# Designing a minibinder for glutamate 5-kinase

Target, glutamate 5-kinase: MGMREELQAELSEAFDDPDGLADTVKPVAGSRTVKGGYDPEIGGTVPASTFHYAGRGVFGSYLAKEIDGSRIQTEDVKLLVLQNELLEGQAGAVTDVPAAPKIGDQVSGYRVLNVSEDPARATWTLQLRK

Starting binder: SEAERNALLAEMSALGAETIAELERSPLPPRLRARRSRSGRFRVIILRGEIDGRPHYAIVIEPLN

Structure prediction before any mutation:
């Protein structure tokens, strides 16, 4: 088992552990609008569509010294998810295909303003704003 | 390789350091969970608590040996 997979397993246990993060873990649902328009490869117009993904995550806050009133604001929320647990599909009907969040996505009623990952690529950290 | 793994663990070990410092200065004691990984090569440390009434957490990956 590689280090990324082992770390993800340990964090998943922490997400399930009452002594860890279990009482702060919430379901997460994300979406992205894929614009429609003319597609020259098929010679026709395709409608707009919505790409969906879902998983679970831990919501947190930014430190006061991180909040600068421009890039990071007081109302911003930090969301931590495991990369192997954020999967394509709607809640209750996800596939086994991992989904990467992007700036501009809608997640759990928030807009995604930033996406970062840890050095082992085990997690996503999302900056969220209403 | 072991050297590459240890370098990655060292890069990860400082994640959340500022949050840890603020939680340790908080008048409310933080909740702590520390577990050794199954391979025994690192420890996952989670601290959580409140700073100014808002929830915070920090996750630290500590290399062992």
């Amino acid at each position: 088992m590689g280090m990324r997979e082992e770390l993800q397993a340990e964090l998943s246990e922490a997400f399930d552990d009452p002594d860890g993060l279990a009482d702060t873990v919430k379901p997460v649902a994300g979406s992205r609008t894929v614009k429609g328009g003319y597609d020259p490869e098929i010679g026709g117009t395709v409608p707009a569509s919505t790409f969906h993904y879902a998983g679970r995550g831990v919501f947190g806050s930014y430190l006061a010294k991180e909040i600068d009133g421009s890039r990071i604001q007081t109302e911003d929320v930090k969301l931590l998810v495991l990369q192997n647990e954020l999967l394509e599909g709607q809640a209750g009907a996800v596939t086994d295909v991992p989904a990467a969040p992007k700036i501009g996505d809608q997640v759990s009623g928030y807009r995604v303003l930033n996406v970062s990952e840890d050095p082992a690529r085990a997690t996503w950290t999302l900056q969220l704003r209403k | 390789s072991e050297a590459e793994r240890n370098a990655l663990l060292a890069e990860m070990s400082a994640l959340g350091a500022e949050t840890i410092a603020e939680l340790e200065r908080s008048p409310l004691p933080p909740r702590l969970r520390a577990r050794r990984s199954r391979s025994g090569r690192f420890r996952v440390i989670i601290l959580r608590g409140e700073i100014d009434g808002r929830p915070h957490y920090a996750i630290v990956i500590e290399p062992l040996n």

Every structure and outcome here is computed, with effects judged from the predicted interface and none measured.

## The binder's sheet and its rim

Q: Following R33->Q and P55->V, how does the binder compare with the starting design?

A: It is predicted to bind far worse. Binder R33, on strand 1, forms a salt bridge with target D17, while P55, on strand 3, pairs its backbone with target S61. Glutamine cannot supply that charge, but the model places this mutant too uncertainly to show which change matters.

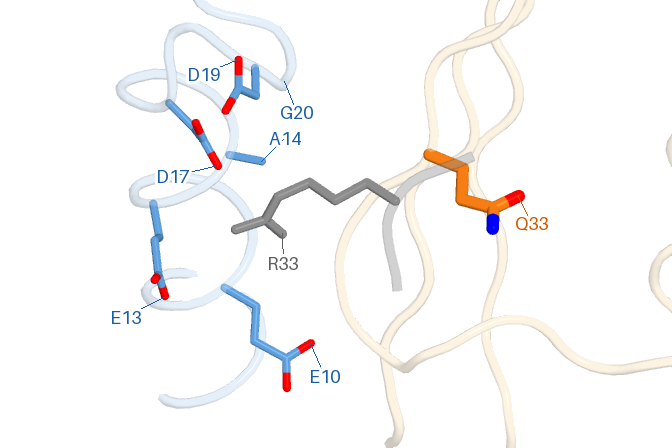
R33->Q near target A14, D17 and G20, with the old side chain gray, the new one orange and target residues blue. The close-ups each come from a single predicted structure, whose polar contacts are dashed; the text goes by what most predictions agree on, which may be fewer bonds.

Q: Do E22->K, I46->Y and H56->Q make this a weaker binder?

A: Yes, the prediction is weaker. On strand 2, Y46 gains a hydrogen bond to target D17. However, K22 on helix 2 only grazes target L63, and Q56 on strand 3 keeps target S61 but loses Y62 and L63. Histidine's flat ring may cover that patch better than a flexible amide.

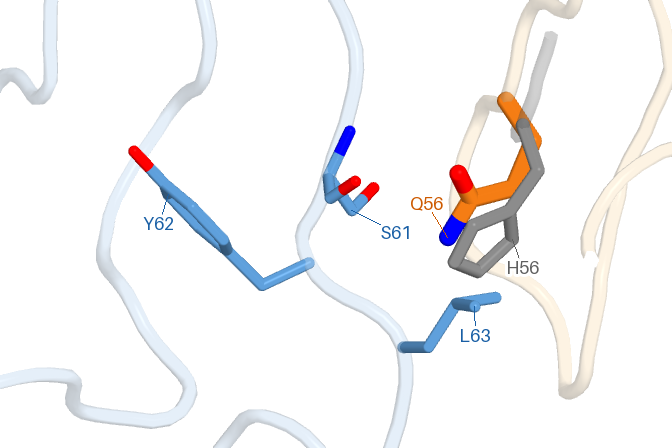
H56->Q beside target S61, Y62 and L63.

Q: Is R31->P with R38->M an upgrade?

A: No, a large predicted downgrade. Proline on strand 1 loses R31's salt bridge to target D23 and hydrogen bond to the target P18 backbone. In the following loop, M38 keeps a backbone bond to target E10 but not E6. Removing positive charges beside an acidic surface is a plausible cost.

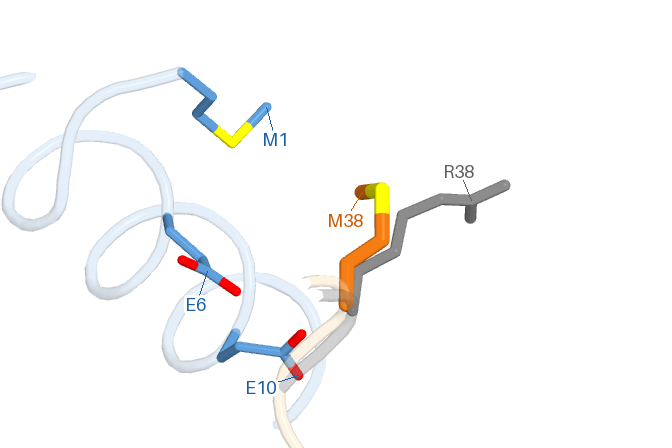
R38->M near target M1, E6 and E10.

Q: How does the binder compare with the incumbent, the best design so far, after R48->Q and R54->S?

A: Its modelled binding is far worse. On strand 2, Q48 gives up arginine's bonds to target D23 and the G20 backbone. On strand 3, the short S54 hardly reaches target S61 and loses the bond to the Y62 backbone. This mutant cannot tell us whether both losses matter.

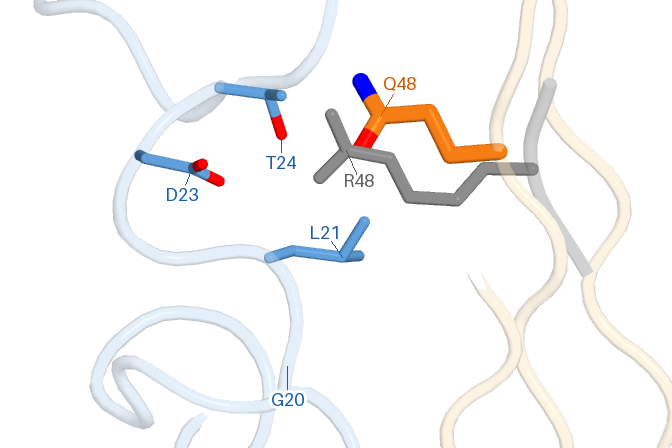
R48->Q near target G20, L21, D23 and T24.

Q: Do L32->R and P55->Y weaken the binder?

A: No, it is predicted to be stronger, and both changes carry forward. Position 32, on strand 1, has no stable contact before or after. Y55 keeps the backbone pairing with target S61 and adds contact with target T24, while binder Y57 gains a bond to the target V58 backbone. Tyrosine's reach is the likelier explanation, though it is not tested alone.

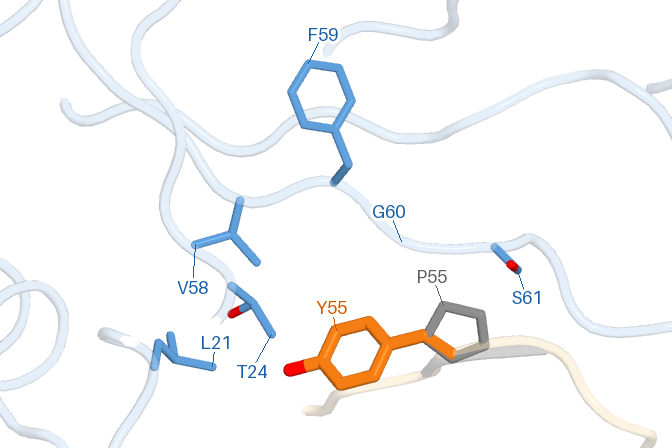
P55->Y near target T24 and S61.

## The binder's helices and neighbouring strands

Q: Is L8->P with Y55->L an upgrade?

A: No, more of a sidegrade in the model, so the incumbent stays. P8 loses leucine's helix 1 contacts with target M3, P119 and A120. L55 still meets target T24 and pairs with S61. Proline usually disrupts helices, and the contacts do not explain why this mutant fares no worse.

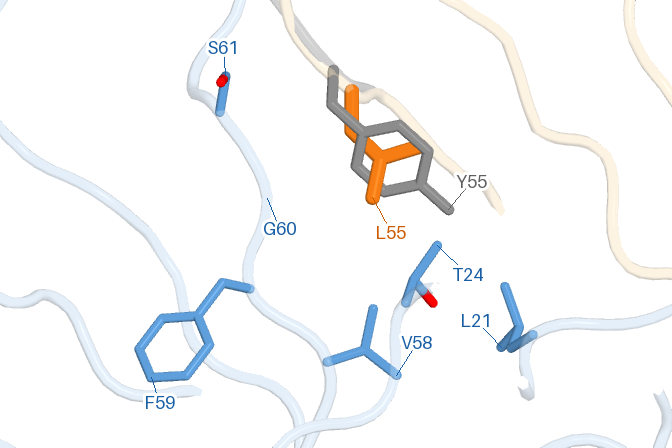
Y55->L near target T24 and S61.

Q: Following E22->L and R33->K, how does the binder compare with the incumbent?

A: It is expected to bind far worse. L22 still rests against target L63. K33 keeps the salt bridge to target D17 but loses A14 and G20, and binder V44 leaves target E10. Charge alone may not replace arginine's broad, flat tip, although the change at 22 could also be responsible.

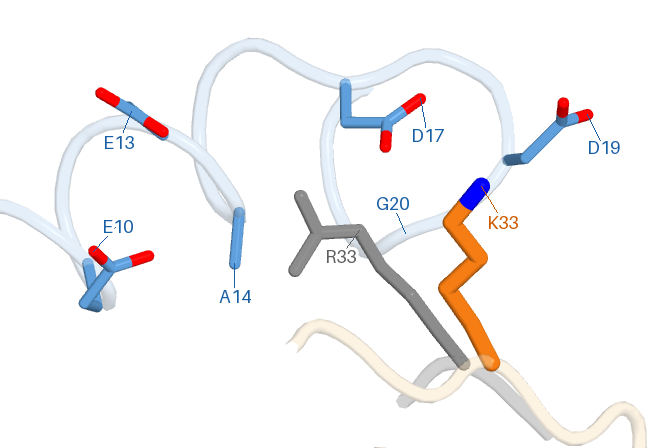
R33->K near target A14, D17, D19 and G20.

Q: Do L15->E and R48->A make the binder weaker?

A: No, the model rates it stronger, and it becomes the incumbent. E15, in the loop between the helices, only brushes target P119, and A48 drops the bonds to target G20 and D23. Binder R31 now lies against target D19 and G20 and bonds to the G20 backbone. Alanine may make room for it, as glutamine might not. The R48 salt bridge appears dispensable here.

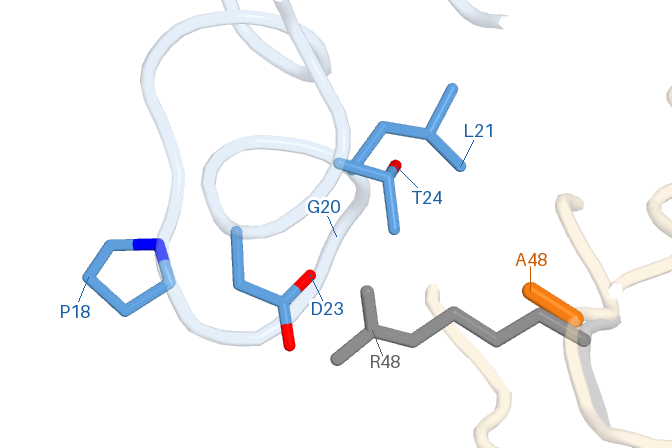
R48->A near target G20, L21 and D23.

Q: Is the combination of L8->Y, S37->H and I46->Y an upgrade?

A: No, a steep predicted downgrade, with no reliable placement on the target. In the incumbent, L8 meets target M3 and P119, loop residue S37 hydrogen-bonds to target E6, and I46 touches target L21. All three replacements are bulkier, so crowding is possible, but the cause cannot be located.

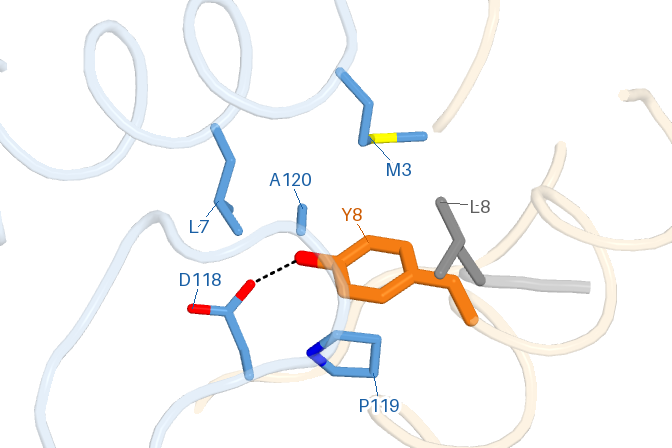
L8->Y near target M3, P119 and A120.

Q: After T19->L and I51->Q, how does the binder measure up to the incumbent?

A: Predicted binding is much worse. L19 on helix 2 makes fuller contact with target L63, while Q51 on strand 2 loses isoleucine's faint touch there. Binder R31 and S37 lose hydrogen bonds to target P18 and E6, and binder R25 approaches the like-charged target K65. These scattered effects suggest a shift in how the binder sits.

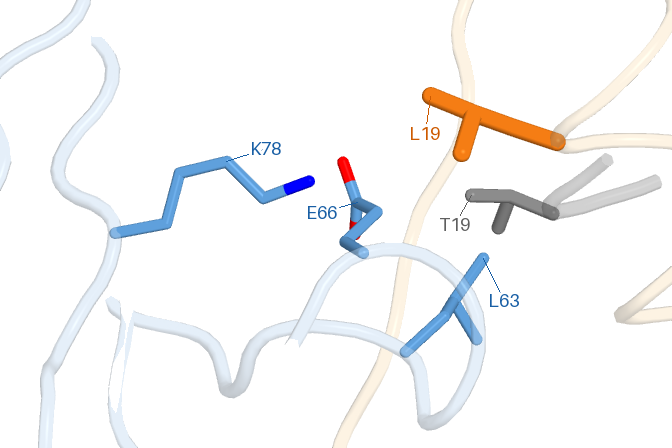
T19->L near target L63, E66 and K78.

## Along the target's strand and acidic helix

Q: Do R54->F and Y57->D weaken the binder?

A: Yes, it is predicted to be far weaker, and its position becomes uncertain. F54 has no side-chain donor to replace arginine's bond to the target Y62 backbone. Y57, on strand 3, covers target V58, G60 and L80, a nonpolar patch that probably suits a short, charged aspartate poorly.

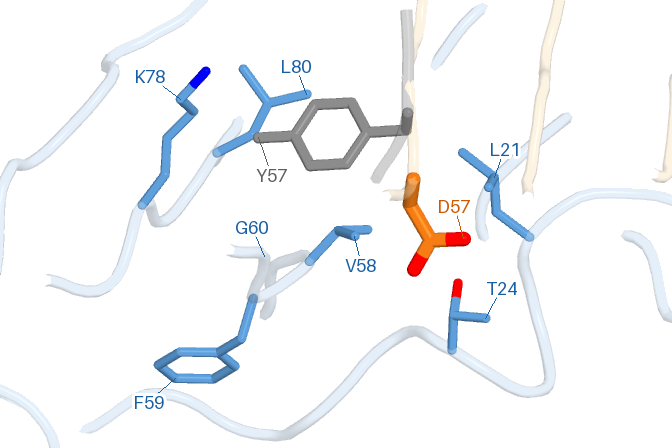
Y57->D near target V58, G60 and L80.

Q: Is R32->G with R38->H an upgrade?

A: No, a large downgrade in the prediction. Both arginines touch the target only lightly, and H38 even gains a backbone bond to target E10. Yet binder L8, E11 and M12 lose contacts with target M3, P119 and L7, respectively. Glycine may loosen strand 1, or the lost positive charge may matter.

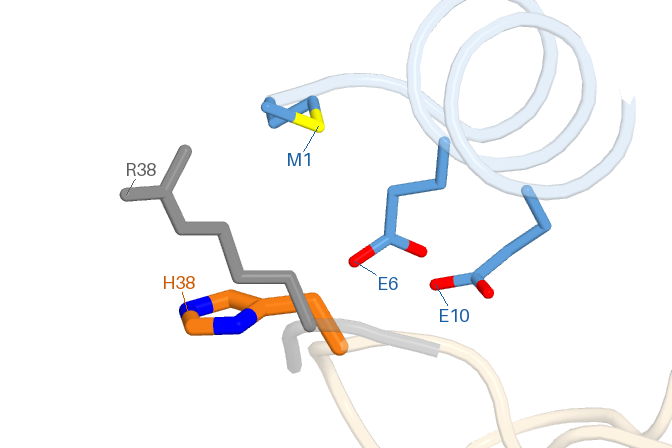
R38->H near target M1, E6 and E10.

Q: Following R35->K, R54->K and Y55->E, how does the binder compare with the incumbent?

A: It binds worse in the model. K35 on strand 1 loses the salt bridge to target D17, and K54 keeps target S61 but not the Y62 bond. E55 preserves the backbone pairing, yet loses tyrosine's hydrogen bond to target T24. Binder R31 also loosens its hold on target P18, D19 and G20. No single change can be blamed.

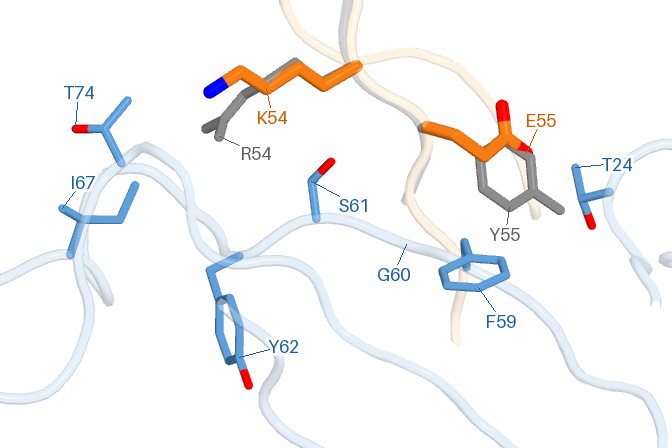
Y55->E and R54->K near target T24, S61 and Y62.

Q: Do R5->Y, M12->L and R54->K make the binder weaker?

A: No, it is computed to be stronger, and all three join the incumbent. On helix 1, Y5 settles against target M3, which arginine only grazes. L12 keeps methionine's contacts with target L7, D118 and P119 and adds M3 and A120. Fuller nonpolar packing plausibly explains the gain. K54 again lacks the bond to target Y62, so that bond seems optional.

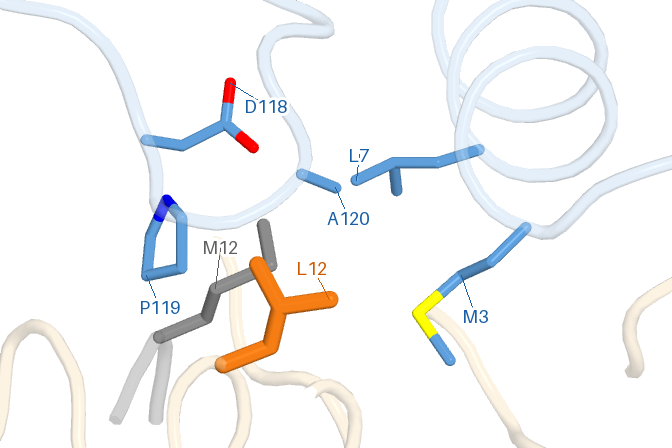
M12->L among target M3, L7, D118, P119 and A120.

Q: Is R36->F with H56->Q an upgrade?

A: No, a major predicted downgrade. Position 36, on strand 1, just skims target E10 either way. Q56 bonds to the target Y62 backbone, but gives up histidine's bond to S61 and its close fit against S61, Y62 and L63. Both mutants carrying Q56 fall behind, which points to the ring without isolating it.

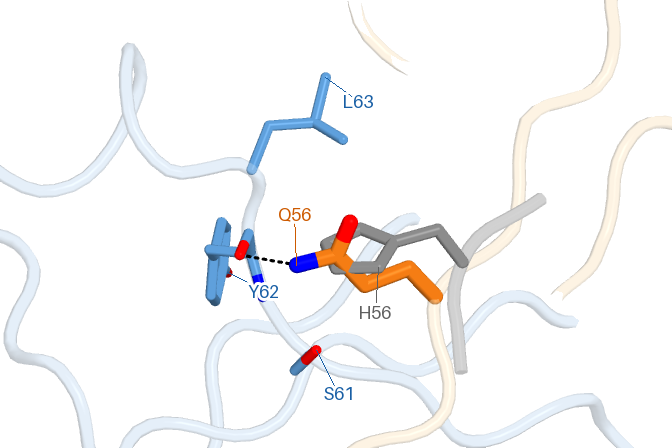
H56->Q beside target S61, Y62 and L63.

Q: With R31->K and Y57->K, how does the binder compare with the incumbent?

A: It is predicted to bind far worse. K31 loses arginine's bonds to target P18, G20 and D23. K57 reaches G20 and D23 instead, abandoning target V58, G60 and L80. The new salt bridge apparently cannot repay the loss of the arginine network and the aromatic cover.

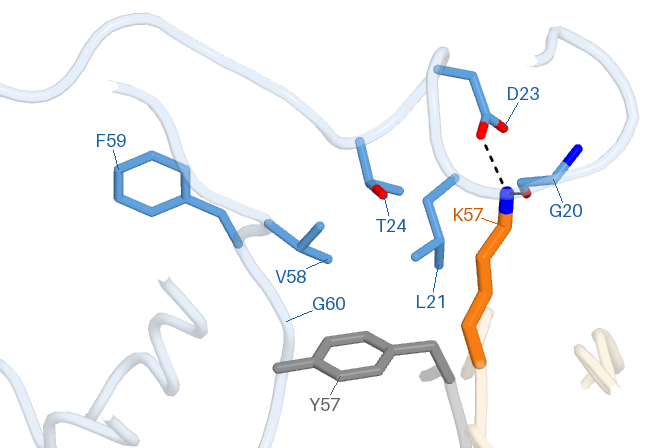
Y57->K near target G20, D23, V58 and G60.

## The interface as a whole

The best design carries R5->Y, M12->L, L15->E, L32->R, R48->A, R54->K and P55->Y. It is predicted to bind far better than the start, with a confidently modelled interface.

Its sequence: SEAEYNALLAELSAEGAETIAELERSPLPPRRRARRSRSGRFRVIILAGEIDGKYHYAIVIEPLN

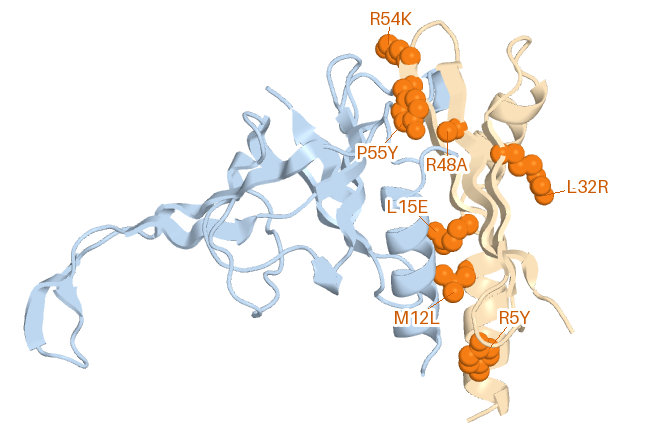
The final complex, with the target pale blue, the binder pale orange and side chains that differ from the start as orange spheres.

Because the changes come in groups, preferences at single positions remain inferences. The predictions favor nonpolar cover from helix 1, with binder Y5 and L12 against the target patch formed by M3, L7, P119 and A120. They favor arginines at binder 31 and 33, facing the target's acidic D17 to D23 loop, with a small residue at 48 and small hydrogen-bonding serines at 37 and 39 beside target E6.

On strand 3, they favor backbone pairing with target S61, a tyrosine or possibly leucine at 55 reaching target T24, histidine at 56 against target Y62 and L63, and an aromatic at 57 over target V58, G60 and L80. They argue against charge at 57, glutamine at 56, and replacing the arginines at 31 and 33, even with lysine.